# Side-chain chemistry at a nanobody interface with proteasome assembly chaperone 3

This site on proteasome assembly chaperone 3 from birds (Neognathae) mixes exposed hydrophobic side chains with charged and polar ones, across helices and neighbouring loops. Covering the hydrophobic surface also strips water from nearby polar groups, and a binder must balance the gain against that cost.

Target sequence: MAASPIVPSKRREEAVRGVRTEVVCTAFSNSILVVVTQYGKMGTLVYVDPDTVGDNIGRPSLSTKVLLGKDEPLVHVCAKNLVAFVSQEAGNKPVLLAMALKDKTMEGIQALREVIRSCQVW

Starting nanobody (VHH): QGQLVESGGGLVQPGGSLRLSCADAGDHFEFYSMAWYRQAPGKERELVARIAANGRTDYADFVKGRFTISRDNAKSTLYLQMNSLKPEDTAMYYCARSELIELTDNVDYWGQGTRVTVSA

All structures and effects described here are computed, and none has been confirmed by experiment. Residues are numbered sequentially along each chain, without an antibody numbering scheme.

At the start, the binder's CDR1 rests on target L74 and V77, while CDR3 meets target V77, K80, N81, M106 and R113. Each step mutates the parent sequence, meaning the best design so far, and is judged against it.

## CDR3 against the target helices

Step 1, L100F, is predicted to be beneficial. The binder's leucine lies against target K80 and N81, whereas phenylalanine lies against K80 and A84. The flat ring probably makes a better cover for the lysine's hydrocarbon stem and the alanine's methyl group. F100 enters the parent sequence.

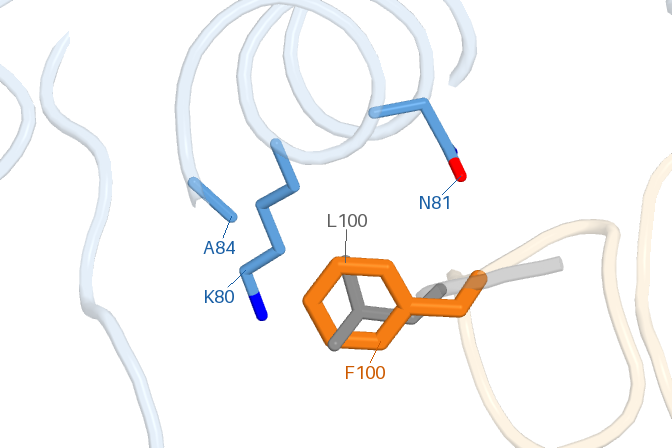
L100F, with the old side chain in gray, the new one in orange and target K80, N81 and A84 in blue. Throughout, dashed lines are the polar contacts of just the one model drawn; only those that persist from model to model count as bonds in the text.

In step 2, I101Y is predicted to be deleterious. Tyrosine keeps isoleucine's backbone hydrogen bond to target N81 and its packing on N81 and M106. It also reaches target V77, T105 and I109 and hydrogen bonds to the K104 backbone. However, binder D105 and D108 lose their salt bridges to target R59 and K80, respectively. In this background, accommodating the ring may cost the loop more than it gains, and I101 stays.

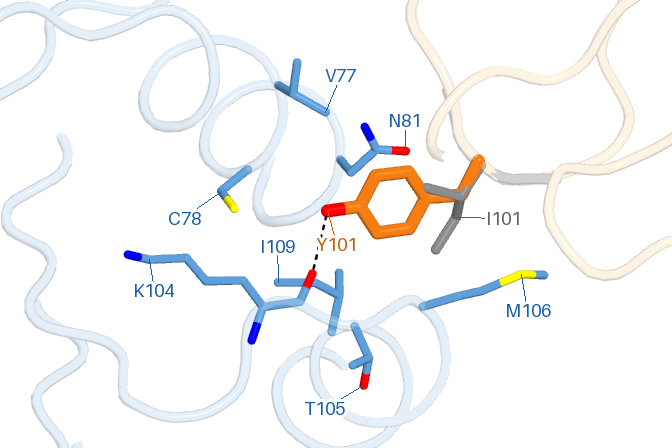
I101Y among target V77, N81, K104, T105, M106 and I109.

Step 3 combines E102V/D105G, a pair predicted to be strongly deleterious. In the parent sequence, E102 hydrogen bonds to target Q110 and pairs with R113, while binder D105 pairs with target R59. The variant cannot be placed reliably on the target, so its contacts are unknown. Removing two carboxylates that face arginines is a plausible cause, though their effects cannot be separated. Neither mutation is kept.

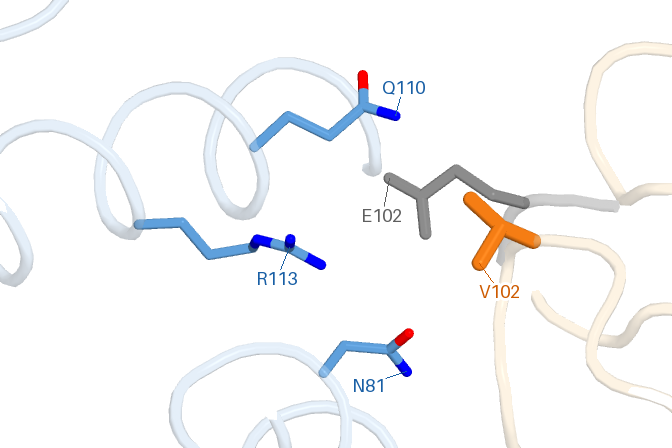
E102V with target N81, Q110 and R113.

## CDR1 and CDR3 around target V77 and M106

For step 4, F31L, the predicted effect is beneficial. The binder's phenylalanine spreads over target L74, V77, T105 and M106, while leucine touches only V77 and M106. A smaller, branched side chain may fit this hydrophobic patch more comfortably, since touching more residues need not mean better packing. L31 is carried forward.

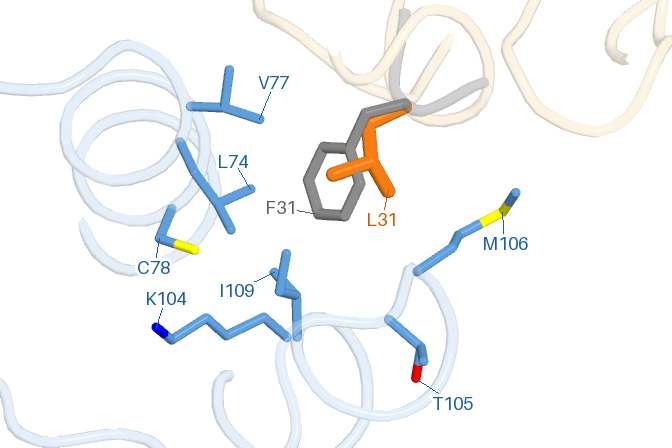
F31L beside target L74, V77, T105 and M106.

Y32M/I101Y, in step 5, is predicted to be beneficial. Binder Y32 rests on target V77, which methionine only grazes. Binder Y101 retains isoleucine's contacts with target N81, M106 and I109 and adds Q110. In the framework, Y37 gains contact with target R59, and W110 with target D55.

Both mutations join the parent sequence. Because I101Y alone is unfavorable in step 2, its effect appears to depend on its neighbours. Slimmer residues at binder positions 31 and 32 may make room for the ring, but this step isolates neither mutation.

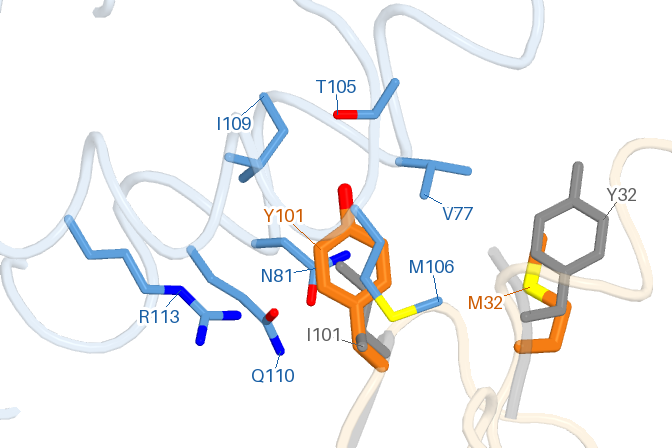
Y32M/I101Y with target V77, N81, M106, I109 and Q110.

Step 6 introduces E30M/Y101N and is predicted to be strongly deleterious. Binder E30 only brushes target M106, whereas Y101 is well packed from N81 across to Q110. No trustworthy model of the variant complex emerges. Trading the ring for a short, polar amide seems the likelier cause, although E30M may contribute. The parent sequence stands.

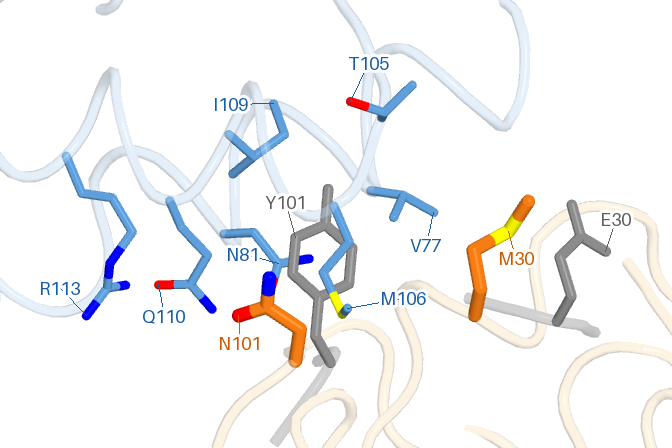
E30M/Y101N near target N81, M106, I109 and Q110.

## The face formed by target M106, I109, Q110 and R113

The prediction for step 7, E102T, is strongly deleterious. The binder's glutamate forms a hydrogen bond with target Q110 and a salt bridge with R113, but threonine finds no stable partner. Binder L31 also leaves target V77 and M106. Threonine presumably lacks both the reach and the charge that this position needs, and E102 is retained.

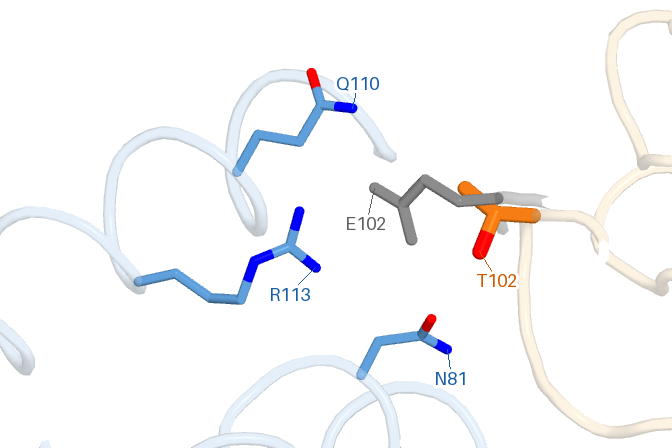
E102T alongside target N81, Q110 and R113.

In step 8, Y101V is predicted to be strongly deleterious. Valine preserves the backbone hydrogen bond to target N81, which needs no particular side chain, and still touches N81 and M106. It loses tyrosine's contacts with target I109 and Q110, suggesting that it is too short to span this helix face. The mutation is dropped.

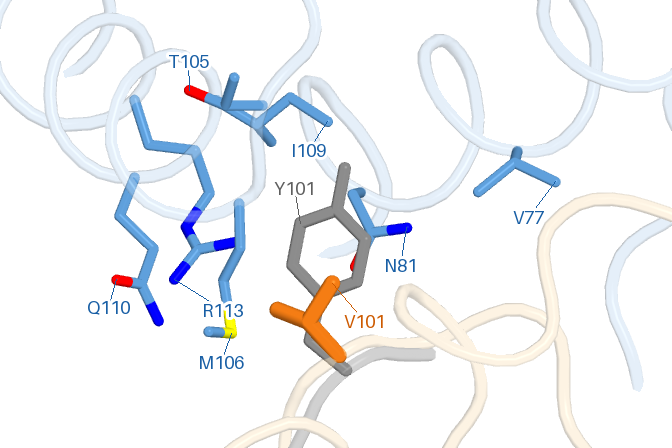
Y101V facing target N81, M106, I109 and Q110.

Step 9, Y101W, has a strongly deleterious predicted effect. Tryptophan adds target V77 and T105 but gives up Q110. Meanwhile, binder H28 separates from target L74, and binder L31 and A53 from target M106. The wider ring may displace the neighbouring loops, so bulk alone does not seem sufficient. Y101 remains.

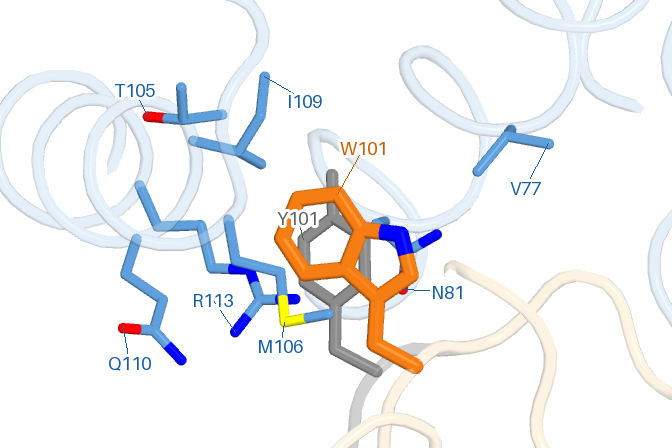
Y101W amid target V77, N81, T105, M106, I109 and Q110.

The pair L31F/Y101M, in step 10, is predicted to be deleterious. At binder position 31, phenylalanine touches target L74 in place of V77 and M106. Methionine at 101 keeps target N81, M106 and I109 but misses Q110. Either change could account for the decline, and neither is carried forward.

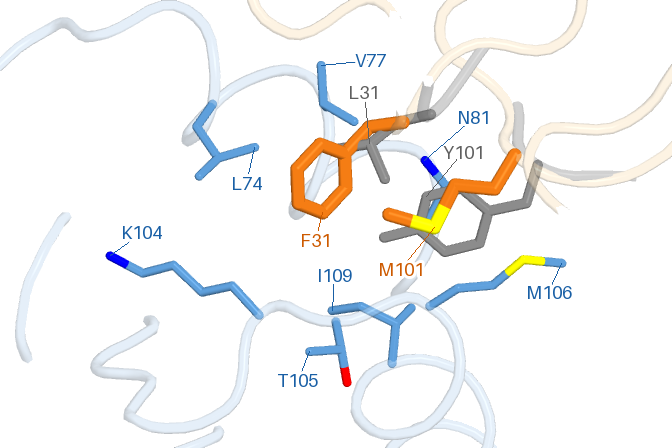
L31F/Y101M with target L74, V77, N81, M106 and I109.

## Around target K80 and the R59 loop

Step 11, E99D, is predicted to be neutral. Like glutamate, aspartate forms a salt bridge with target K80 and a backbone hydrogen bond to N81, and it also lies against V77 and K80. Elsewhere, binder L31 loses target V77 and binder W110 loses its packing on target D55. Either length of acidic side chain appears to serve, and the parent sequence keeps E99.

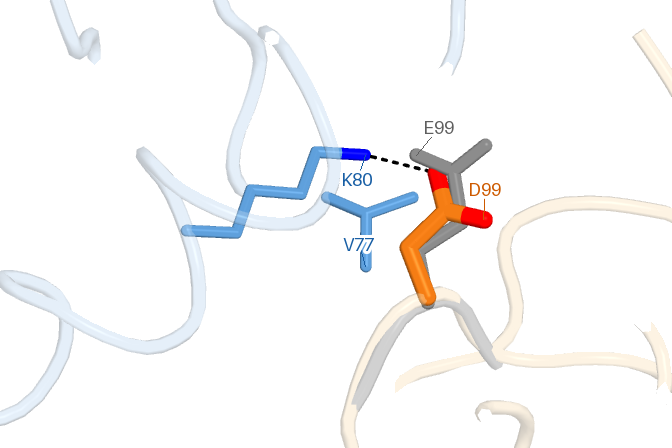
E99D next to target V77 and K80.

For D27F/D108N, in step 12, the prediction is deleterious. Binder position 27 touches target P73 both before and after. Binder D108 forms a salt bridge with target K80, whereas asparagine only skims S61, L62 and K80. Because the amide has nearly the same shape as the acid, lost charge is a reasonable explanation, but D27F is not excluded. Both mutations are set aside.

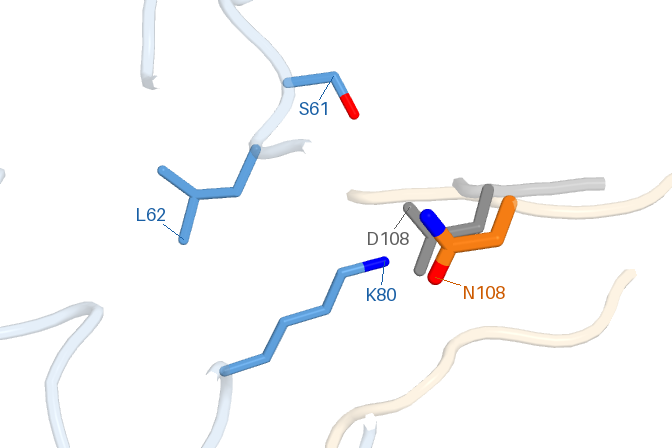
D108N with target S61, L62 and K80.

Step 13 makes Y101N/D105P, which is predicted to be strongly deleterious. Asparagine holds target N81 and M106 but loses I109 and Q110, and binder E102 no longer hydrogen bonds to Q110. At binder position 105, aspartate and proline both make only glancing contact with the target's R59 loop. The resemblance to Y101V points toward position 101, though proline may also distort CDR3. The parent sequence is unchanged.

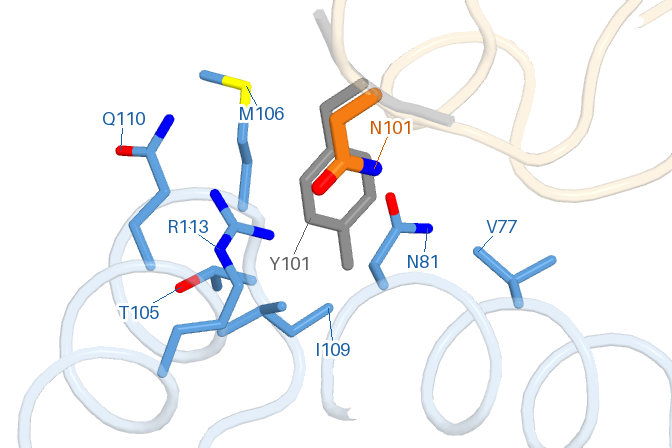
Y101N opposite target N81, M106, I109 and Q110.

D108F, in step 14, is predicted to be strongly deleterious. The salt bridge to target K80 disappears, and the ring scarcely reaches that lysine. Binder L31 and Y37 also lose packing contacts. Together with step 12, this suggests that position 108 needs a negative charge. D108 is kept.

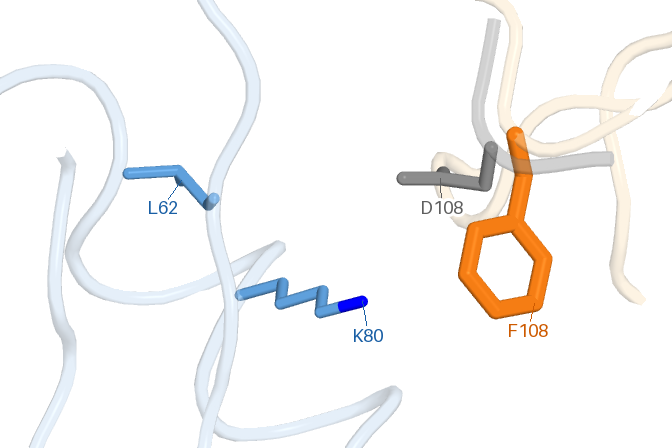
D108F near target L62 and K80.

In step 15, the predicted effect of D105W is strongly deleterious. The binder's aspartate only grazes target R59, while tryptophan settles on target A84 and F85. Binder H28, Y37 and R45 come away from target L74, R59 and I57, respectively. Seating the large ring probably shifts the nanobody at the expense of its other contacts, and the mutation is not adopted.

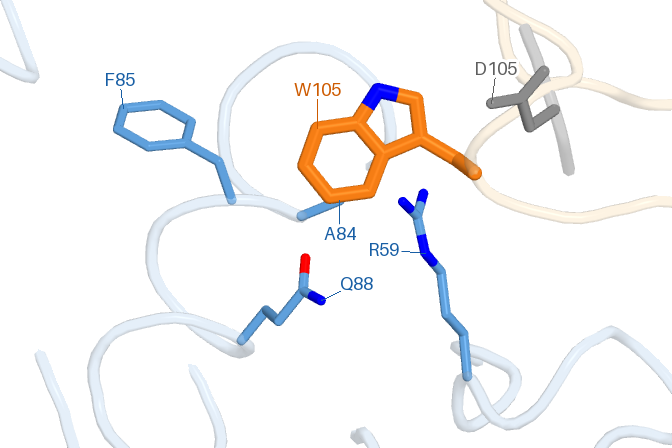
D105W, with the old binder superimposed on the new pose, beside target R59, A84, F85 and Q88.

## The whole interface

The best design is the parent sequence established in step 5. It carries F31L/Y32M/L100F/I101Y and is predicted to be far better than the start, with a confidently modelled interface.

Final sequence: QGQLVESGGGLVQPGGSLRLSCADAGDHFELMSMAWYRQAPGKERELVARIAANGRTDYADFVKGRFTISRDNAKSTLYLQMNSLKPEDTAMYYCARSEFYELTDNVDYWGQGTRVTVSA

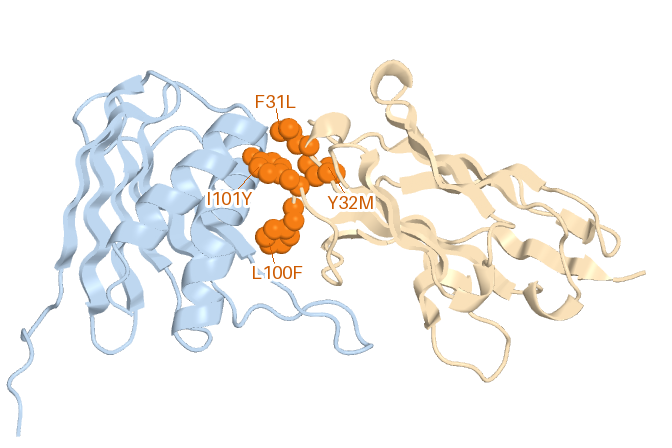
The final complex, with the target in pale blue, the binder in pale orange and side chains that differ from the start as orange spheres.

The predictions favor a CDR3 with an aromatic centre flanked by acids. Binder F100 covers target K80 and A84. Binder Y101 spans target N81, M106, I109 and Q110, and is favored in the company of L31 and M32 in CDR1, with L31 on target V77 and M106. Binder E102 meets target Q110 and R113, while D108 and either acid at position 99 pair with target K80. At the edges, binder D27 and H28 rest on target P73, and framework Y37, R45 and W110 cover the target loop from D55 to R59.

The predictions disfavor removing the acids at binder positions 102 and 108, replacing Y101 with a much smaller residue or with tryptophan, and placing tryptophan at 105. Across these variants, extra contacts at one position tend not to compensate for disturbing the salt bridges and packing around it.